Interviewer: The target is a protein yippee-like from Solanoideae, possibly one domain of it, and the binder is a nanobody. Here are the two chains, each numbered sequentially as shown.
Target sequence: MDKSVGLRGYCCFNCRNIVADHNDIINKEFLGIHEKGRGRAFLFSHAINVVEEPPYYIIMITGPHVVSDILCAECGKNLGWKYQRSFREVNKYKEGKIVLVKYNIIKV
Starting nanobody: QVQLVESGGGLVRTGGSLRLSCAASGSIFGVRPMKWYRQAPGLQREWIATILSNGRTNYASSVEGRFTGSRENEETVYLYLNNLEPEDTAVYYCEVHIPAIGISYWGQGTQVTVSS

Modelled complex:
Amino acid sequence: MDKSVGLRGYCCFNCRNIVADHNDIINKEFLGIHEKGRGRAFLFSHAINVVEEPPYYIIMITGPHVVSDILCAECGKNLGWKYQRSFREVNKYKEGKIVLVKYNIIKV
Amino acid sequence: QVQLVESGGGLVRTGGSLRLSCAASGSIFGVRPMKWYRQAPGLQREWIATILSNGRTNYASSVEGRFTGSRENEETVYLYLNNLEPEDTAVYYCEVHIPAIGISYWGQGTQVTVSS
């Protein structure tokens, strides 16, 4: 059975390249940090057709992390980031996971 | 404190060429994508190119084939504008976006004016 049949996905807002599968969502209400508002991002276990930029250390509102920017492989638009390391225990579950910002993607 | 400074704009005739540069100062967290936008009078700011950390460049369809991006080093990128048309008249801005903290840094812009 083809597991991809009937799956819902997400595309890059700019070029419509498929970048994530709905079934890979870990958290639909992941708080974005760009602006006010809840549920501005999704946390995914996996993304496809993306470019992972070199990692960097940064202090986010949730504490220190090492992250990589995630860009659309087709057009180069910023889609979000990947957690490489999260130094606080409460954030360890995020390691290896990818944030896609809702404004950068479209549900299909 | 991050600052971006664009330069290289000016007045050119249709068919002319310009080289824009964007230089970053302060911490941008290593070599990272740097983007070019432009804004013509009365219009919204338009993305035109992204120069990736490795120097590869993605272009908007409106400029592909005429504009070329390149990276000199970690802090400096160029945008070569060729075969300019009056419709290319705009203020050209560079941007560095840091998605993990939701911050964009913008330069002051450099004016490009293309006369008939």
How does the starting design sit?

Designer: Every structure and outcome we discuss is computed by a prediction model, not measured. In the modelled pose, all three binding loops touch the target. In CDR1, Phe29 lies on the target's Tyr56 and Ile58, Arg32 hydrogen-bonds to Tyr56 and forms a salt bridge with Asp69, Pro33 meets Glu53 and Leu71, and Lys35 hydrogen-bonds to Asn78. In CDR2, Ser53 hydrogen-bonds to Glu53 through both backbone and side chain, while Asn58 rests on Cys75. In CDR3, His97 to Ile101 cover a largely nonpolar patch that includes Ile58, Met60 and Trp81.

Interviewer: The first variant has leucine in place of Pro33, glutamine in place of Thr50 and isoleucine in place of Gly102. What happens?

Designer: It falls far behind in the prediction, so the starting design remains the running best. Pro33 sits against Glu53 and Leu71, whereas Thr50 and Gly102 make only marginal contact, with Gly76 and His34. The model settles on no trustworthy pose for the variant, so its new contacts can't be read. Leucine is bulkier and more flexible than proline, which may matter, but the three mutations can't be separated.

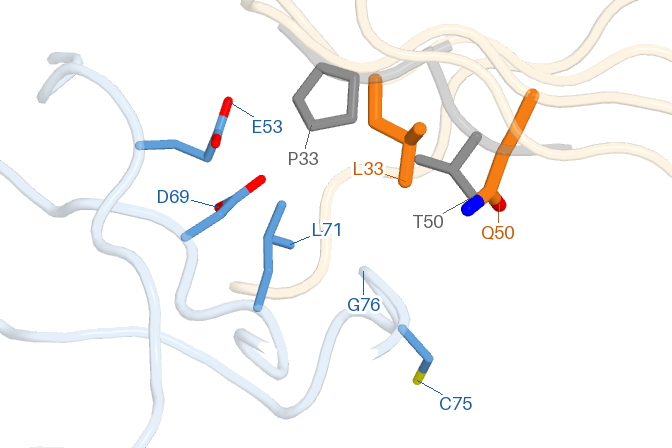
Close-up of leucine in place of Pro33 and glutamine in place of Thr50, with old side chains gray, new ones orange and the target's Glu53, Asp69, Leu71, Cys75 and Gly76 blue. Throughout, dashed lines are the polar contacts of just the one model drawn; the text follows the consensus of the predictions, so the two can differ.

Interviewer: Next, phenylalanine replaces both Arg32 and Pro99, and tyrosine replaces Ile101.

Designer: This variant is expected to be a much weaker binder, and none of it is kept. Arg32 pairs with Asp69, Pro99 lies over Asp69, Gly80 and Trp81, and Ile101 covers Ile58 and Met60. No dependable arrangement emerges with the three aromatics. A likely factor is charge: phenylalanine can't answer Asp69 as arginine does.

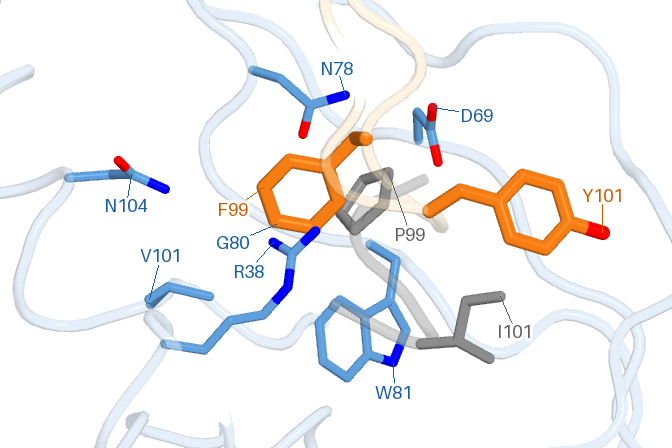
Close-up of phenylalanine in place of Pro99 and tyrosine in place of Ile101, near the target's Arg38, Asp69, Asn78, Gly80, Trp81, Val101 and Asn104.

Interviewer: What about asparagine in place of Ser53 in CDR2, with leucine in place of Pro99 in CDR3?

Designer: The modelled interface deteriorates badly, and the running best stands. Ser53 gives up its hydrogen bonds to Glu53, with asparagine only grazing that residue. Leu99 still covers Gly80 and Trp81 and adds Asn78 and Val101, but leaves Asp69. The whole binder shifts, costing Pro33 its contacts and Lys35 its hydrogen bond to Asn78. The larger asparagine may fit poorly beside Glu53, though either mutation could drive the shift.

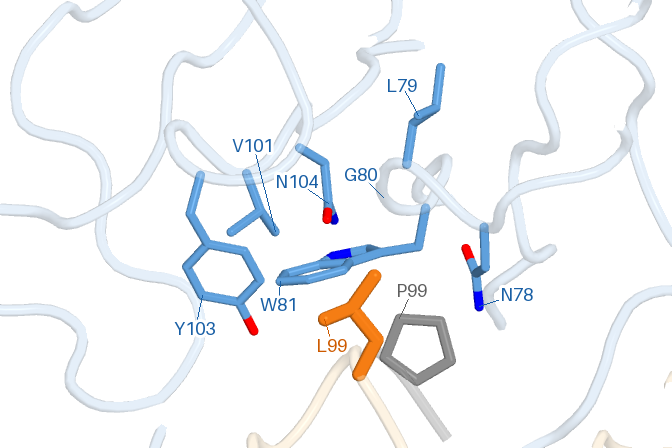
Close-up of leucine in place of Pro99, with the target's Asn78, Leu79, Gly80, Trp81, Val101, Tyr103 and Asn104.

Interviewer: Phenylalanine in place of Arg32 returns, now with valine in place of Ile101.

Designer: Again the variant underperforms in silico by a wide margin, and is dropped. Arg32 loses its charge, while Ile101, which packs against Ile58 and Met60, becomes a slightly smaller nonpolar residue. The prediction offers no pose worth interpreting. Losing the positive partner for Asp69 is the more obvious chemical change, but the pairing leaves that unproven.

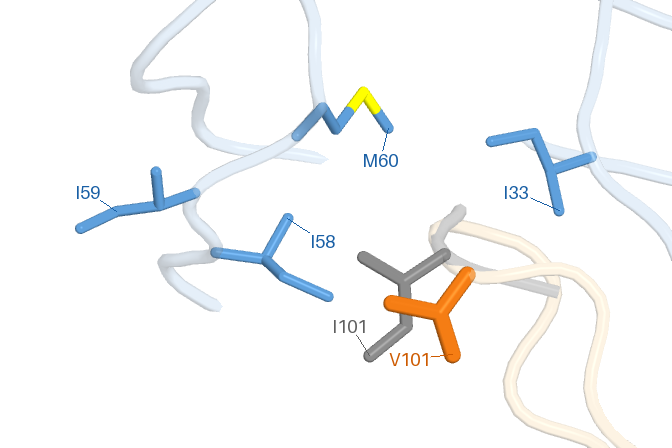
Close-up of valine in place of Ile101, with the target's Ile33, Ile58, Ile59 and Met60.

Interviewer: Now leucine in place of Pro33 comes with tyrosine in place of Leu52, its CDR2 neighbour across the interface.

Designer: It comes out plainly behind in the prediction, though not as far as the earlier variants. Leu33 only brushes Glu53 and Asn78. Tyr52 gains real contact with Leu71 and Gly76, where Leu52 had little, and Ile28 picks up Ile58. Against that, Phe29 leaves Tyr56 and Ile58, and Lys35 loses its bond to Asn78. The new aromatic contact apparently doesn't repay those losses, so neither mutation carries forward.

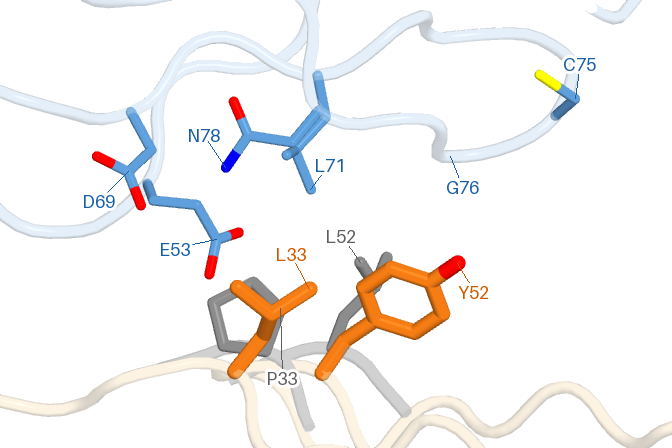
Close-up of leucine in place of Pro33 and tyrosine in place of Leu52, with the target's Glu53, Asp69, Leu71, Cys75, Gly76 and Asn78.

Interviewer: Lysine in place of Arg32 keeps the positive charge. It is joined by aspartate in place of Asn58.

Designer: Even so, this variant is predicted to bind far more weakly, and the running best is unchanged. Arg32 both touches Tyr56 and pairs with Asp69; Asn58 rests on Cys75. With no reliable pose, the contacts don't say which mutation hurts. Aspartate does bring a negative charge close to the target's Glu74, a plausible source of repulsion.

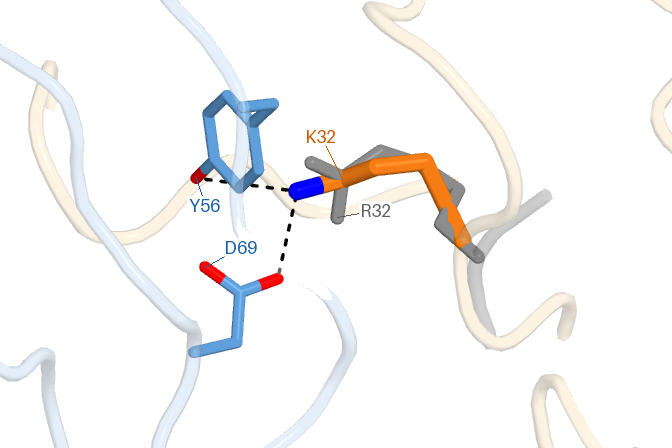
Close-up of lysine in place of Arg32, with the target's Tyr56 and Asp69.

Interviewer: Then glycine in place of Ser53 and arginine in place of Gly102?

Designer: The variant trails far behind in silico, and both mutations are discarded. Glycine has no side chain to hydrogen-bond with Glu53 or cover Pro54, as Ser53 does. Gly102 barely meets His34, and arginine there is large and charged. The model can't place the binder with confidence, so the blame stays shared.

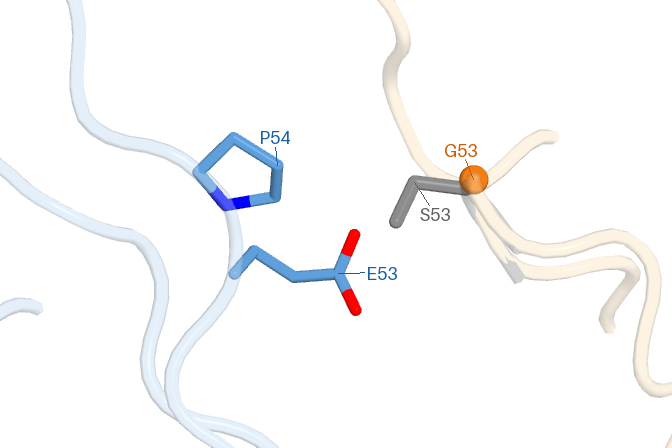
Close-up of glycine in place of Ser53, laid onto the earlier design's pose, with the target's Glu53 and Pro54.

Interviewer: One mutation per loop this time: aspartate in place of Phe29, serine in place of Asn58 and leucine in place of Gly102.

Designer: A much weaker binder is expected, so nothing is retained. Phe29 lies on Tyr56 and Ile58, a greasy, aromatic surface poorly suited to a charged aspartate. Serine also offers less surface than asparagine at Cys75. The prediction gives no firm pose, and the three effects remain tangled.

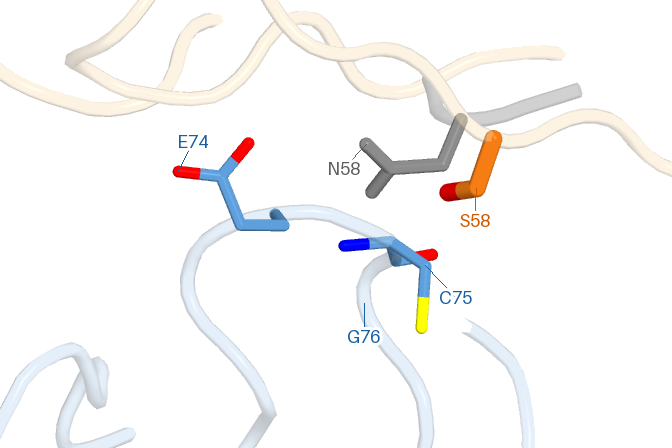
Close-up of serine in place of Asn58, with the target's Glu74, Cys75 and Gly76.

Interviewer: Position 58 changes again, to phenylalanine in place of Asn58, alongside proline in place of Ala100 in CDR3.

Designer: This one outperforms the running best by a wide margin in silico, and both mutations carry forward. Phe58 spreads over Ala73, Glu74, Cys75 and Gly76, where asparagine reached only Cys75. Pro100 keeps Met60 and Trp81 and trades Ile58 for Val67. Leu52 now meets Glu53, and Arg56 hydrogen-bonds to the backbone of Ala73, while Ile98 leaves Tyr56 and Pro99 leaves Gly80. The broad aromatic surface of Phe58 probably helps, but Pro100 may share the credit.

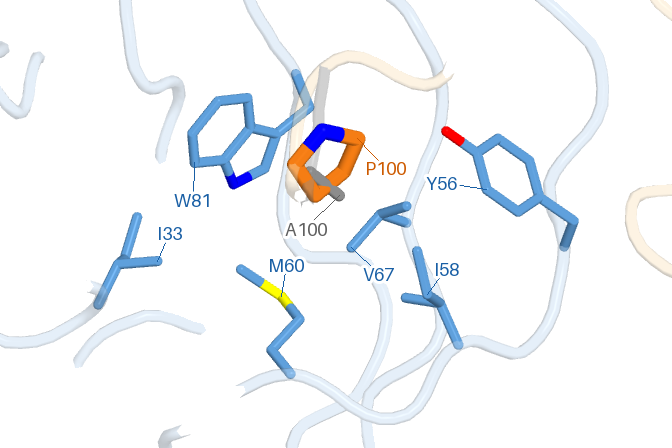
Close-up of proline in place of Ala100, with the target's Ile33, Tyr56, Ile58, Met60, Val67 and Trp81.

Interviewer: On that new background, serine replaces Arg32 and proline replaces Ser53.

Designer: The modelled interface deteriorates sharply, and the running best holds. Ser32 finds no lasting partner, losing both Tyr56 and the salt bridge to Asp69. Pro53 drops the hydrogen bonds to Glu53 and leans on Tyr56 instead. The binder moves: Lys35 pairs with Glu53 and Trp47 meets Gly76, but Phe29 loses its contacts and Arg56 its hydrogen bond. Small, uncharged serine can't replace arginine's charge, a likely part of the problem.

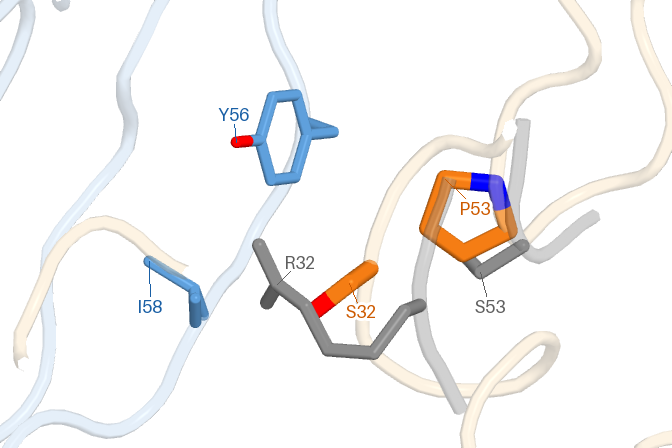
Close-up of proline in place of Ser53 and serine in place of Arg32, with the old binder laid onto the new pose and the target's Tyr56 and Ile58.

Interviewer: Next come leucine in place of Phe29, glycine in place of Pro33 and tyrosine in place of Phe58.

Designer: The variant is plainly behind in the prediction, so the running best keeps all three original residues. Tyr58 does well locally, holding all four of phenylalanine's contacts and adding a hydrogen bond to the backbone of Ala73. The visible loss is in CDR1, where Leu29 no longer holds Tyr56 or Ile58. Gly33 makes a backbone hydrogen bond to Glu53, and Val31 gains Pro54 and Tyr56. Leucine's lack of an aromatic ring may explain part of the deficit.

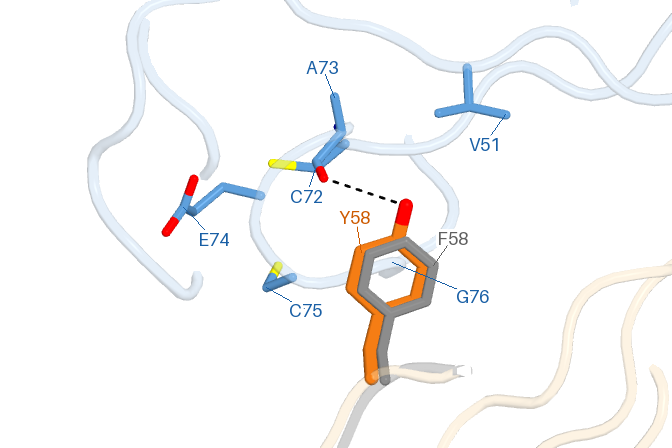
Close-up of tyrosine in place of Phe58, with the target's Val51, Cys72, Ala73, Glu74, Cys75 and Gly76.

Interviewer: How about aspartate in place of Ser53, glycine in place of Pro100 and alanine in place of Ile101?

Designer: Predicted binding is far weaker, and none of these is adopted. Aspartate would face Glu53, setting two negative charges near each other. Glycine and alanine also shrink the nonpolar surface that Pro100 and Ile101 offer to Ile58, Met60, Val67 and Trp81. Either change could contribute to the lack of a credible pose.

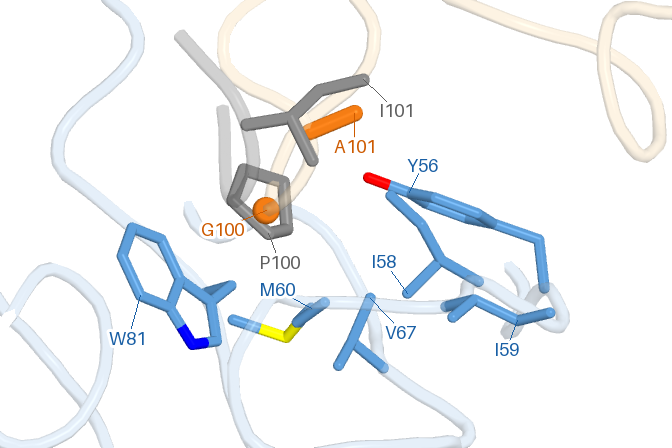
Close-up of glycine in place of Pro100 and alanine in place of Ile101, laid onto the earlier design's pose, with the target's Tyr56, Ile58, Ile59, Met60, Val67 and Trp81.

Interviewer: Three nonpolar swaps follow: leucine in place of Pro33, phenylalanine in place of Leu52 and leucine in place of Phe58.

Designer: It underperforms heavily in silico, and the running best is untouched. Pro33 and Leu52 both lie against Glu53, and Phe58 covers the stretch from Ala73 to Gly76. No pose is secure enough to show what replaces those contacts. All three newcomers are nonpolar, so greasiness alone evidently isn't sufficient; losing the ring at 58 is one candidate cause.

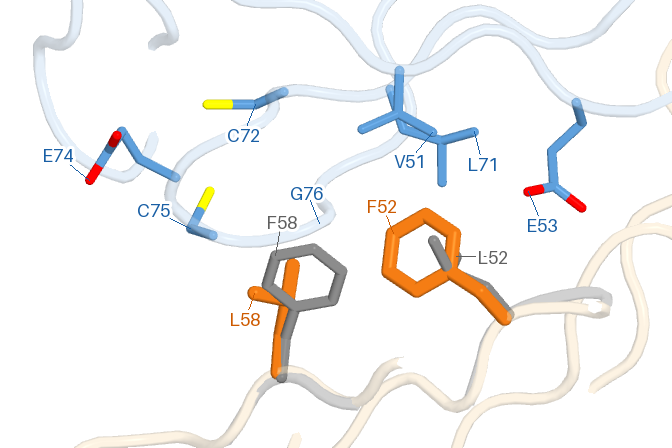
Close-up of leucine in place of Phe58 and phenylalanine in place of Leu52, laid onto the earlier design's pose, with the target's Val51, Glu53, Leu71, Cys72, Glu74, Cys75 and Gly76.

Interviewer: Leucine in place of Phe58 appears once more, with glutamine in place of Phe29 and asparagine in place of Arg56.

Designer: The result is again far behind in the prediction, and all three are rejected. Here the contacts are readable: Leu58 keeps only Cys75, while Gln29 and Asn56 hold nothing steadily. The pose shifts, and Arg32 leaves Tyr56, Leu52 leaves Glu53 and Ser53 loses its backbone hydrogen bond. Thr50 gains one to the backbone of Cys75. Leucine's smaller, ringless side chain probably covers this edge less well.

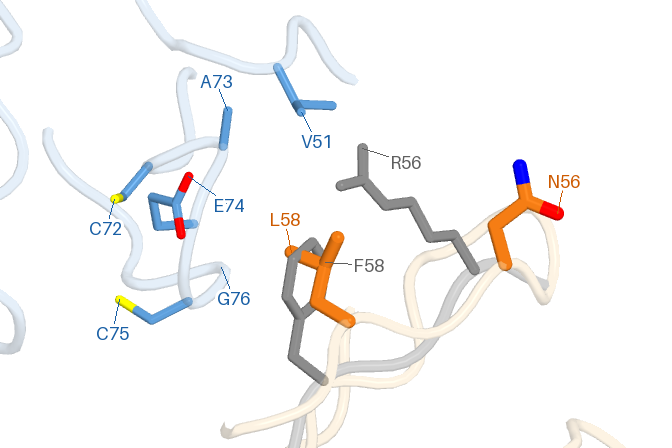
Close-up of leucine in place of Phe58 and asparagine in place of Arg56, with the target's Val51, Cys72, Ala73, Glu74, Cys75 and Gly76.

Interviewer: Now tyrosine in place of Phe29, tyrosine in place of His97 and leucine in place of Ile101.

Designer: This variant comes out clearly ahead, and all three mutations join the running best. The contacts hardly explain why: Tyr29 stays on Tyr56 and Ile58, Tyr97 on Asn78 and Leu101 on Ile58, just as their predecessors do. The one listed gain is Pro99 reaching Asn78. Each swap preserves a suitable character, aromatic at 29 and nonpolar at 101, but none can be credited alone.

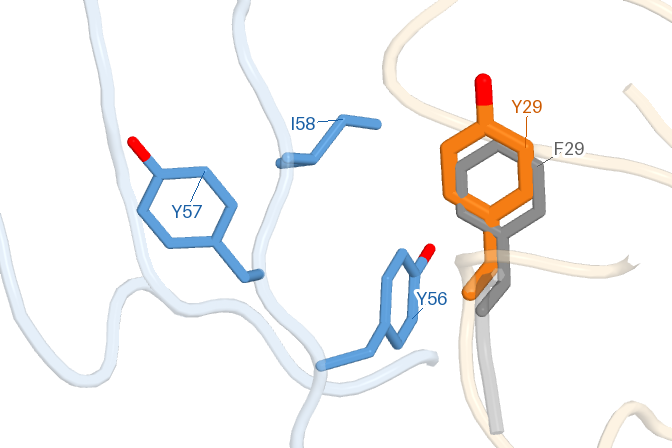
Close-up of tyrosine in place of Phe29, with the target's Tyr56, Tyr57 and Ile58.

Interviewer: And tyrosine in place of Arg32, with phenylalanine in place of Tyr97?

Designer: It is expected to be a far weaker binder, so Arg32 and Tyr97 stay. Tyrosine is aromatic but lacks the positive charge that Arg32 sets against Asp69. Phenylalanine removes only the hydroxyl from Tyr97, which lies on Asn78. The charge loss looks the likelier culprit, though without a dependable pose that remains an inference.

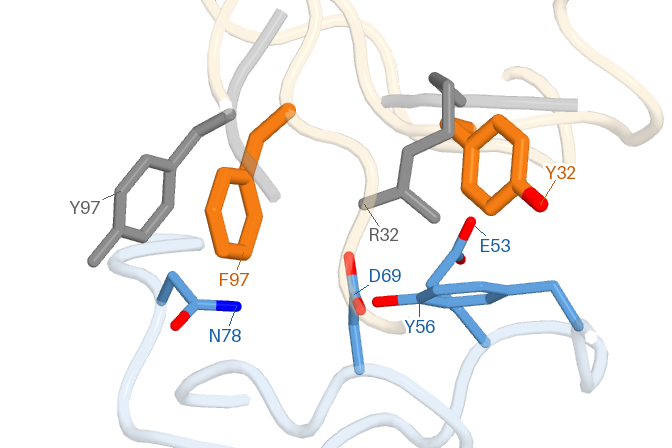
Close-up of phenylalanine in place of Tyr97 and tyrosine in place of Arg32, laid onto the earlier design's pose, with the target's Glu53, Tyr56, Asp69 and Asn78.

Interviewer: Which design is the overall best, then?

Designer: It is the one carrying Tyr29, Phe58, Tyr97, Pro100 and Leu101, predicted to be a far stronger binder than the start, with a confident modelled interface.
Best design: QVQLVESGGGLVRTGGSLRLSCAASGSIYGVRPMKWYRQAPGLQREWIATILSNGRTFYASSVEGRFTGSRENEETVYLYLNNLEPEDTAVYYCEVYIPPLGISYWGQGTQVTVSS

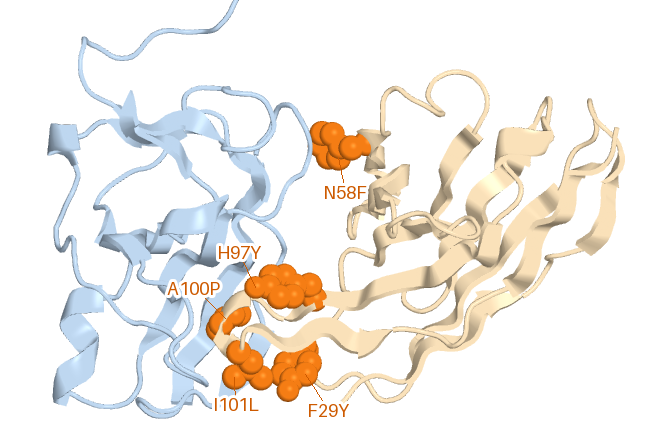
The whole complex, with the target pale blue, the binder pale orange and the side chains that differ from the start as orange spheres.

Interviewer: What does this target want from a binder?

Designer: The predictions favor an aromatic residue at 29, over Tyr56 and Ile58; aspartate, leucine and glutamine all appear in losing variants. They favor arginine at 32, facing Asp69. Lysine also loses there, so charge alone may not suffice, though it is tested only beside Asn58 to aspartate. Pro33 and Ser53 are best left alone near Glu53, since every variant changing either falls behind, always with other mutations present.

At 58, a broad aromatic suits the strip from Ala73 to Gly76. Phenylalanine is the favored choice, tyrosine keeps its contacts but sits in a losing trio, and leucine, serine and aspartate fare poorly. Arg56 supports that edge by bonding to the backbone of Ala73. In CDR3, the predictions favor tyrosine at 97 by Asn78, proline at 99 and 100 around Trp81, and leucine at 101 on Ile58. Avoid shrinking 100 and 101 together, adding negative charge near Glu53 or Glu74, or giving up the positive charge opposite Asp69. Because every variant combines mutations, these are leanings, not isolated effects.